# Mutating a minibinder against a DUF4242 protein

The target was a DUF4242 domain-containing protein from Actinomycetota.

Target sequence: MPIFMVEREFADELDLDNETVRLIEEYNLEREIKWLTSFLSADKKKTYCLYEADNVEVLRRHAADLGLPADTIIQVDEFVR

Starting binder sequence: NSPLYRKFRRAARRASVSESERIKHFLLVRRVDRLYGKMPGRKAKELERLVDQFAAAVQRGDSRGMKRIAKRIFRVL

This is the structural model for those sequences.
Amino acid sequence: MPIFMVEREFADELDLDNETVRLIEEYNLEREIKWLTSFLSADKKKTYCLYEADNVEVLRRHAADLGLPADTIIQVDEFVR
Amino acid sequence: NSPLYRKFRRAARRASVSESERIKHFLLVRRVDRLYGKMPGRKAKELERLVDQFAAAVQRGDSRGMKRIAKRIFRVL
Repeated sequence: MPIFMVEREFADELDLDNETVRLIEEYNLEREIKWLTSFLSADKKKTYCLYEADNVEVLRRHAADLGLPADTIIQVDEFVR
Repeated sequence: NSPLYRKFRRAARRASVSESERIKHFLLVRRVDRLYGKMPGRKAKELERLVDQFAAAVQRGDSRGMKRIAKRIFRVL
């Protein structure tokens, strides 16, 4: 399954509690999206998330359903390390 | 989509909350869409009442109320 990096920019600092993380995990499983990892910028306003999904449109719909930005979506591959 | 889903979604869109809370609210809206039609009538009525209370909290700008009610919605679902 292809890997995508999704860059999201938020209006304020992001702080997700445990309930929210559990809800995200449930939703990703429902949509056949494998959440690999996420990185948060130092100012806490950008995320760089890696997913396995069938195609970019799956990820755009995921973002729209959750009211999340999806400013950039780039297909990537594992490289080194 | 049920009328309850649409009511909850509208309230969540209007809420003036942090991005983190907005994400949680939309996830709960999505869960309502999936589960409401499959719940026992008693739980469905409780959820309806909680969504009404959530919408009212949004209208009055009650951030603490929104958090409390969202937690109860999470537990019902």

All structures and binding effects here were computed rather than measured, and they may be mistaken.

Following F74Y, the target was predicted to be bound less well than by the starting binder, which remained the parent sequence. F74, on the binder's fourth helix, had rested against target E19 and L23. Tyrosine only grazed L23, and binder E19 lost its hydrogen bond to the backbone of target A11. The extra hydroxyl may have shifted the ring in this setting.

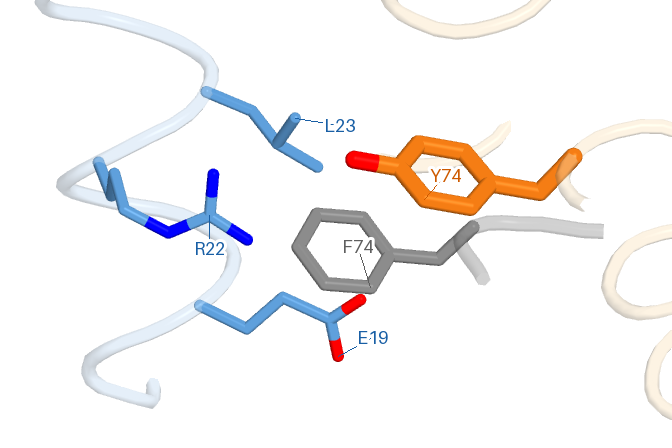
F74Y, with the old side chain in gray, the new one in orange and target E19, R22 and L23 in blue. In every panel, a dashed line is a polar contact in that particular model; the text counts only contacts that most of the models share.

When R31I was applied to the binder, predicted binding dropped sharply. The arginine, on the binder's second helix, had touched target L23 and formed a salt bridge with target E26. The mutant could not be placed reliably on the target. Isoleucine is short and uncharged, so losing the salt bridge was a plausible cause.

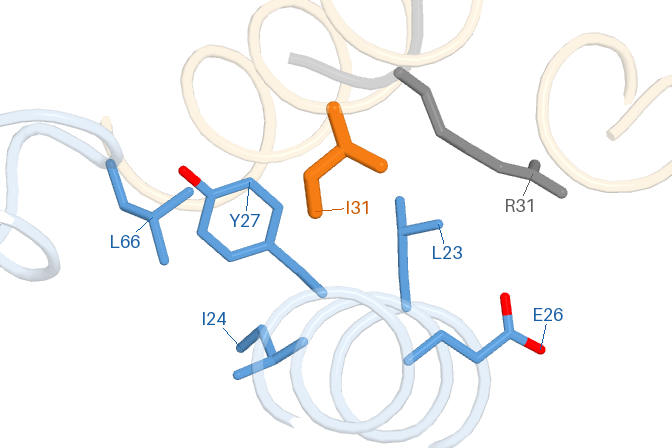
R31I beside target L23, E26 and Y27.

My read on K24R was a probable loss in predicted affinity. From the second helix, lysine had paired with two target acids, D17 and E19. Arginine kept the D17 bridge and hydrogen-bonded to target T20, but gave up E19, while binder L28 lost touch with target L23. The charge was unchanged, which suggested that arginine's broader tip fitted less well between the acids.

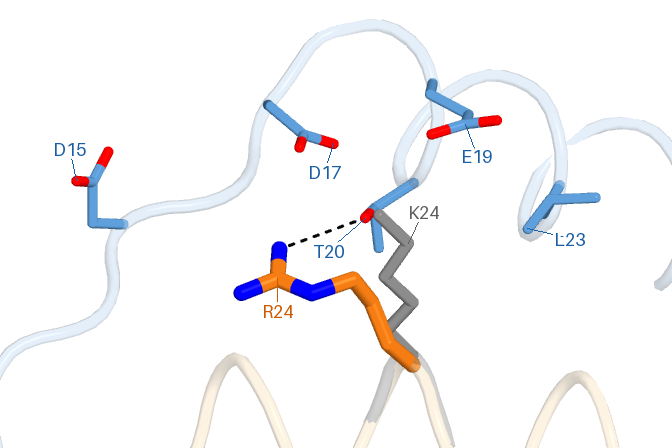
K24R among target D17, E19 and T20.

After F74L, the target was expected to be held about as well as by the parent sequence. Leucine reached target E19 and L23 just as phenylalanine had, with some reshuffling of contacts elsewhere. An aromatic ring seemed unnecessary here, but the mutation was not kept.

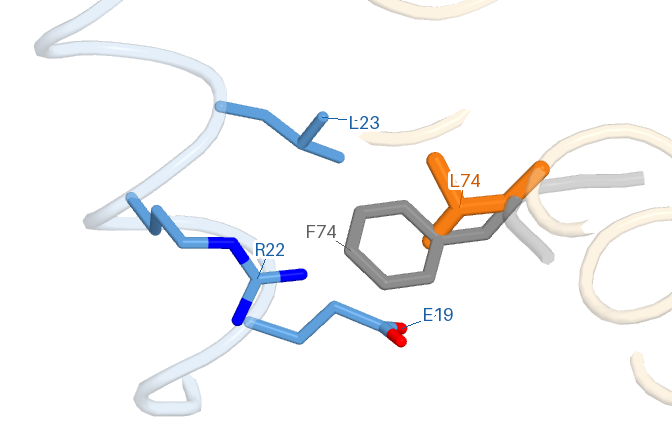
F74L next to target E19, R22 and L23.

With L27W in the binder, computed binding fell steeply. L27, in the middle of the second helix, had nestled among target L23, I24, Y27 and L66. No dependable bound structure emerged for the mutant, probably because tryptophan was too bulky for this hydrophobic pocket.

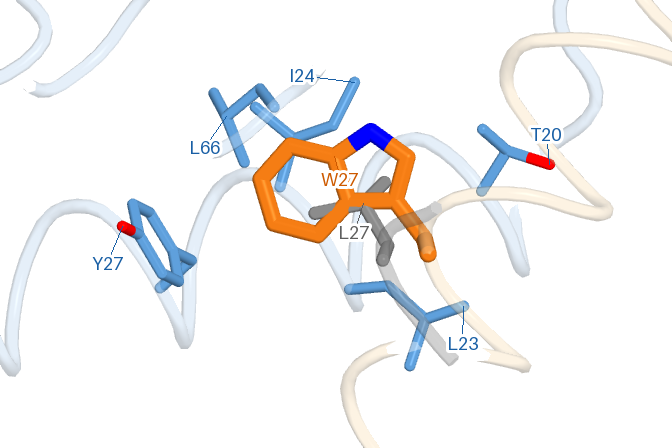
L27W with target L23, I24, Y27 and L66.

For I23Q, the prediction pointed to a large loss in affinity. Both side chains reached target L68 from the second helix, and the only contact lost was between binder R30 and target Y27. That hardly explained the size of the drop, though putting a polar amide against a greasy surface may have been costly.

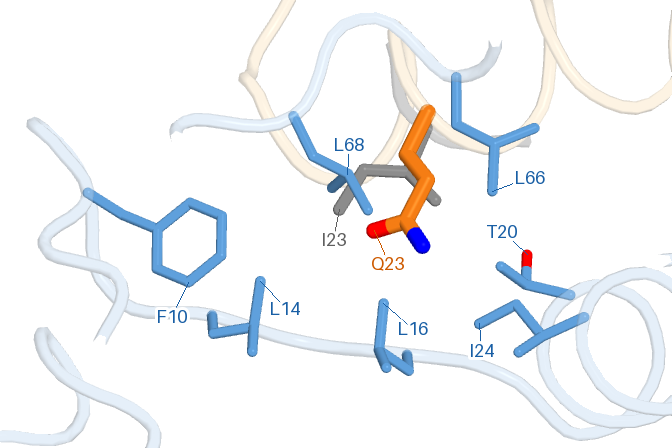
I23Q near target F10, L14, L16 and L68.

Following L28S, the target was predicted to be bound far more weakly than by the parent sequence. The second-helix leucine had leaned on target L23, whereas serine made no lasting contact. Two salt bridges also vanished, binder K24 to target E19 and binder R31 to target E26. Leucine may therefore have helped seat the helix so that its charged neighbors could pair up.

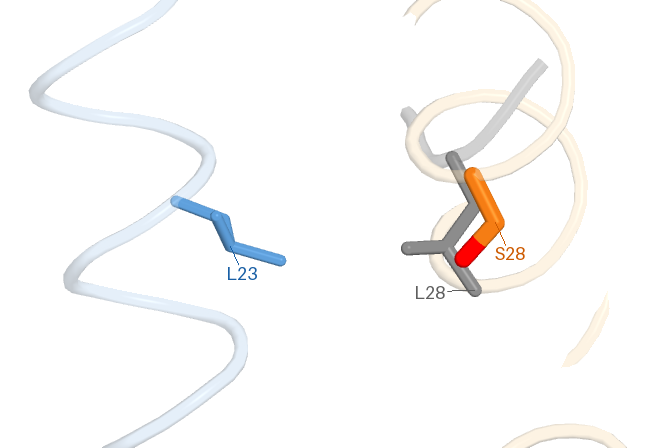
L28S opposite target L23.

When K24G was introduced, modelled binding went down a long way, and the binder's position on the target became uncertain. Glycine has no side chain to reach target D17 and E19, and it tends to loosen helices. Either effect could have contributed.

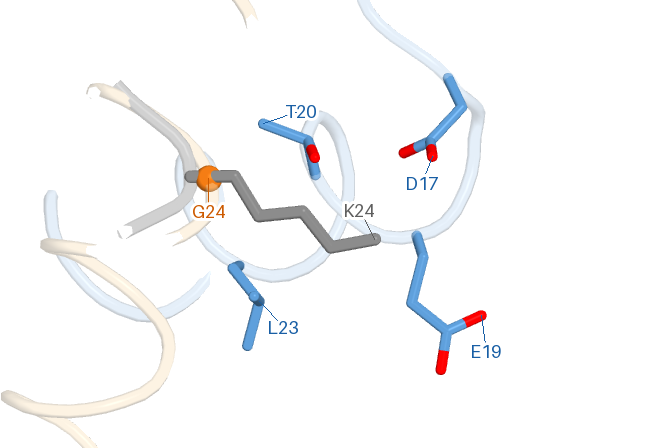
K24G with target D17, E19, T20 and L23.

My read on R31K was a probable gain in predicted affinity. Lysine preserved the salt bridge to target E26 and shed arginine's contact with target L23. The contacts alone did not explain the gain, but together with R31I they suggested that positive charge mattered more here than touching L23. This mutant became the parent sequence.

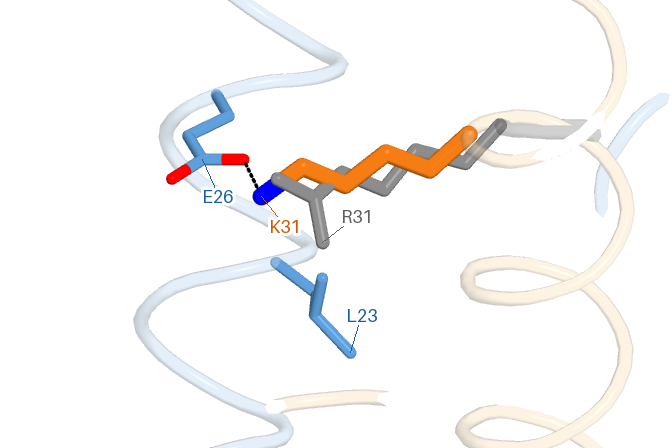
R31K beside target L23 and E26.

Following R22S/R30H, both on the second helix, the target was expected to be bound better than by the parent sequence. Binder R22 had hydrogen-bonded to the backbone of target G67, and serine found no regular partner. Binder R30 had formed a salt bridge with target D65 but also sat near the positive target R31. Histidine kept its contact with target Y27 and hydrogen-bonded to target E30. Relief of charge repulsion may have helped, although neither mutation was tested alone. Both were carried forward.

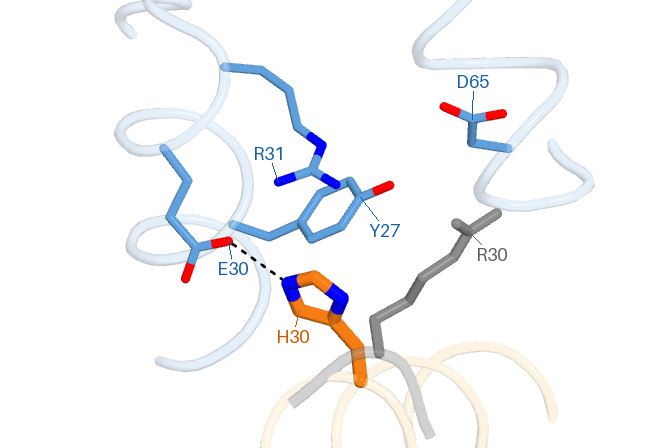
R30H among target Y27, E30, R31 and D65.

When K24I/L27K was applied, predicted binding plunged, and no trustworthy complex was obtained. The pair removed the charge facing target D17 and E19 and put a charge into the hydrophobic pocket that binder L27 had filled. Both looked chemically unfavorable, but their effects could not be separated.

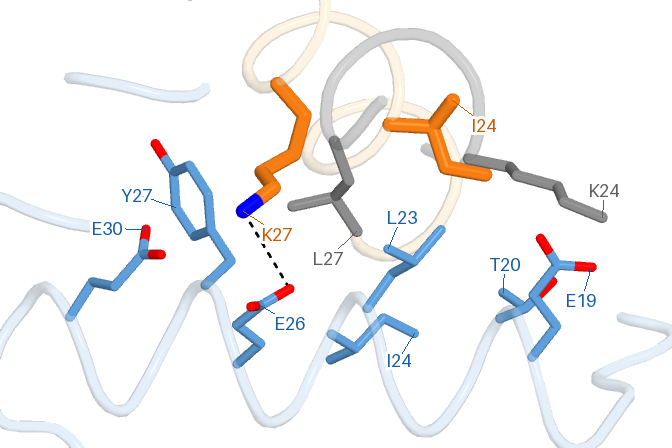
K24I/L27K with target E19, T20, L23, I24 and Y27.

For F26H/F74Y, my read was probably no real difference in computed affinity. Binder F26, on the second helix, had touched target Y27, D65 and L66, and histidine retained only L66. Tyrosine at binder position 74 this time held on to both target E19 and L23. The parent sequence stayed as it was.

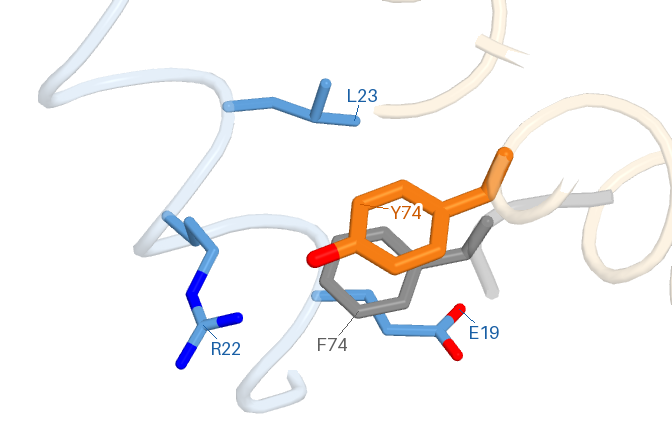
F74Y near target E19, R22 and L23.

After F26T, the target was predicted to be held more tightly than by the parent sequence. Threonine stayed against target L66 and gave up target Y27 and D65. Histidine had done the same in the preceding double mutant without a gain, so the contacts left the improvement unexplained. Perhaps a small side chain fitted this spot more comfortably than a ring. F26T joined the parent sequence.

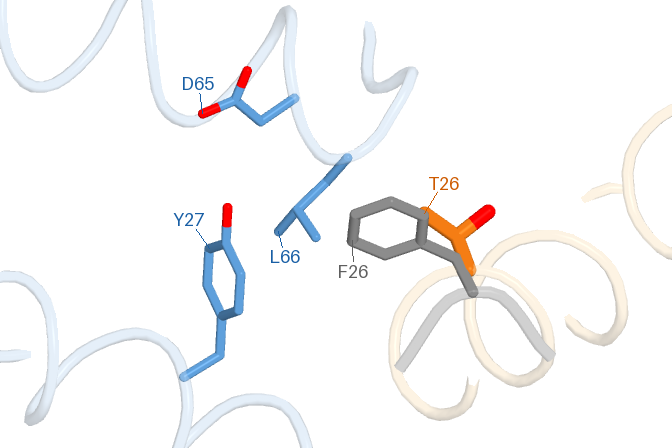
F26T beside target Y27, D65 and L66.

With L28P in the binder, modelled binding went far down. Leucine had lain against target L23, but the mutant had no clear docking position. Proline lacks the backbone hydrogen that a helix relies on, so it likely disrupted the helix carrying most of the interface.

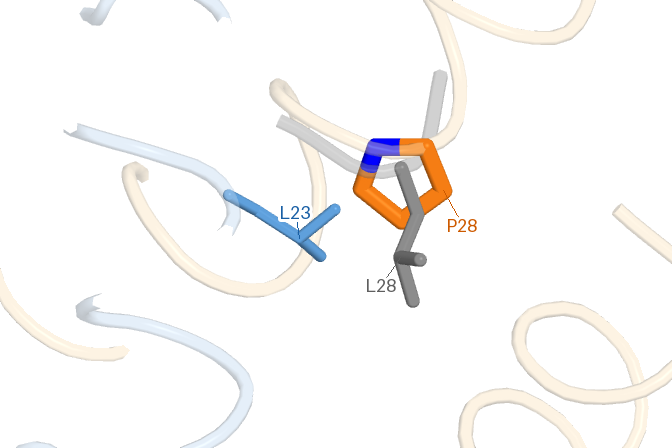
L28P opposite target L23.

My read on L27M/H30V was probably no real change in predicted affinity. Methionine met the same target residues as leucine (L23, I24, Y27 and L66), consistent with a pocket that accepted a flexible hydrophobic chain of similar size. Valine stayed on target Y27 but lacked the hydrogen bond that histidine, in this parent sequence, made to the backbone of target D65. Binder I23 and K24 picked up contacts with target L16 and D17, respectively. Neither mutation was kept.

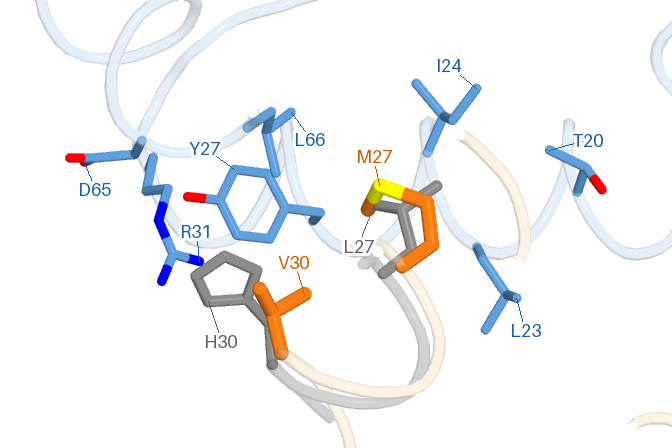
L27M/H30V with target L23, I24, Y27, D65 and L66.

Following F74Y on the updated parent sequence, the target was expected to be bound about as well as before, and the mutation was left out. Like phenylalanine, tyrosine lay against target E19 and L23. It had largely lost those contacts in the starting binder, so its effect seemed to depend on the rest of the sequence.

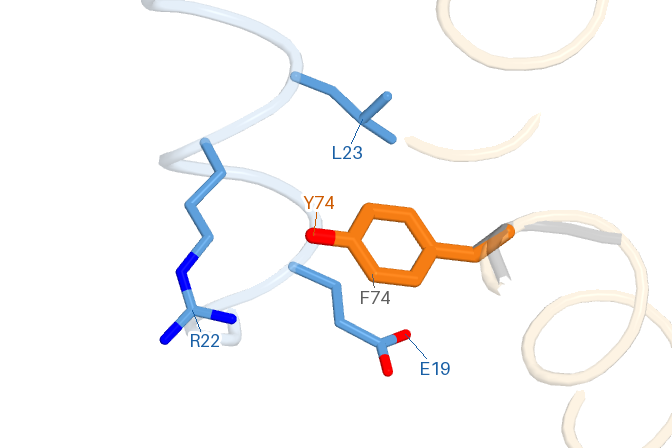
F74Y alongside target E19, R22 and L23.

The best design overall carried R22S/F26T/R30H/R31K. It was predicted to bind far better than the starting binder, and its interface was modelled with confidence.

Final binder sequence: NSPLYRKFRRAARRASVSESESIKHTLLVHKVDRLYGKMPGRKAKELERLVDQFAAAVQRGDSRGMKRIAKRIFRVL

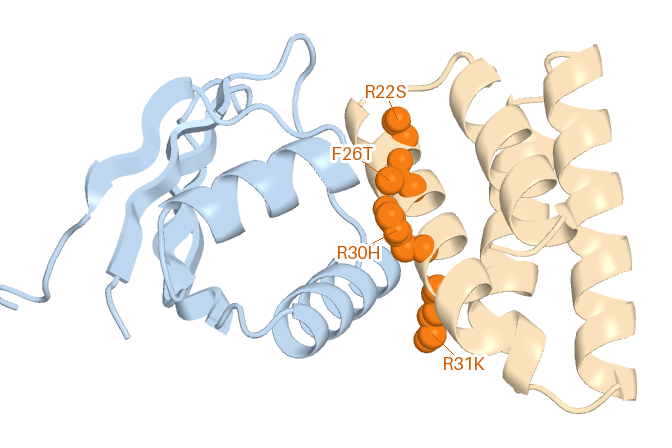
The final complex, with the target in pale blue, the binder in pale orange and the side chains that differ from the start as orange spheres.

Against this target, the predictions favored an intact helix with a hydrophobic center and positive charges alongside it. In the center, binder I23 met target L68, binder L28 covered target L23, and binder L27 filled the pocket of target L23, I24, Y27 and L66. Medium-sized nonpolar side chains suited these positions. Beside them, lysine was the best of the residues tried at binder position 24, facing target D17 and E19, and at position 31, facing target E26.

Further out, binder E19 and S20 hydrogen-bonded to the backbone of a target loop, and binder R34 and K71 paired with target E30 and E19, though none of these binder positions was varied. Binder position 74 accepted phenylalanine or leucine, and tyrosine in some backgrounds. The predictions also preferred threonine to phenylalanine at binder position 26, and serine and histidine together to the arginines at 22 and 30. They argued most strongly against polar residues in the hydrophobic center, tryptophan at 27, proline within the helix, and removing the positive charge at 24 or 31.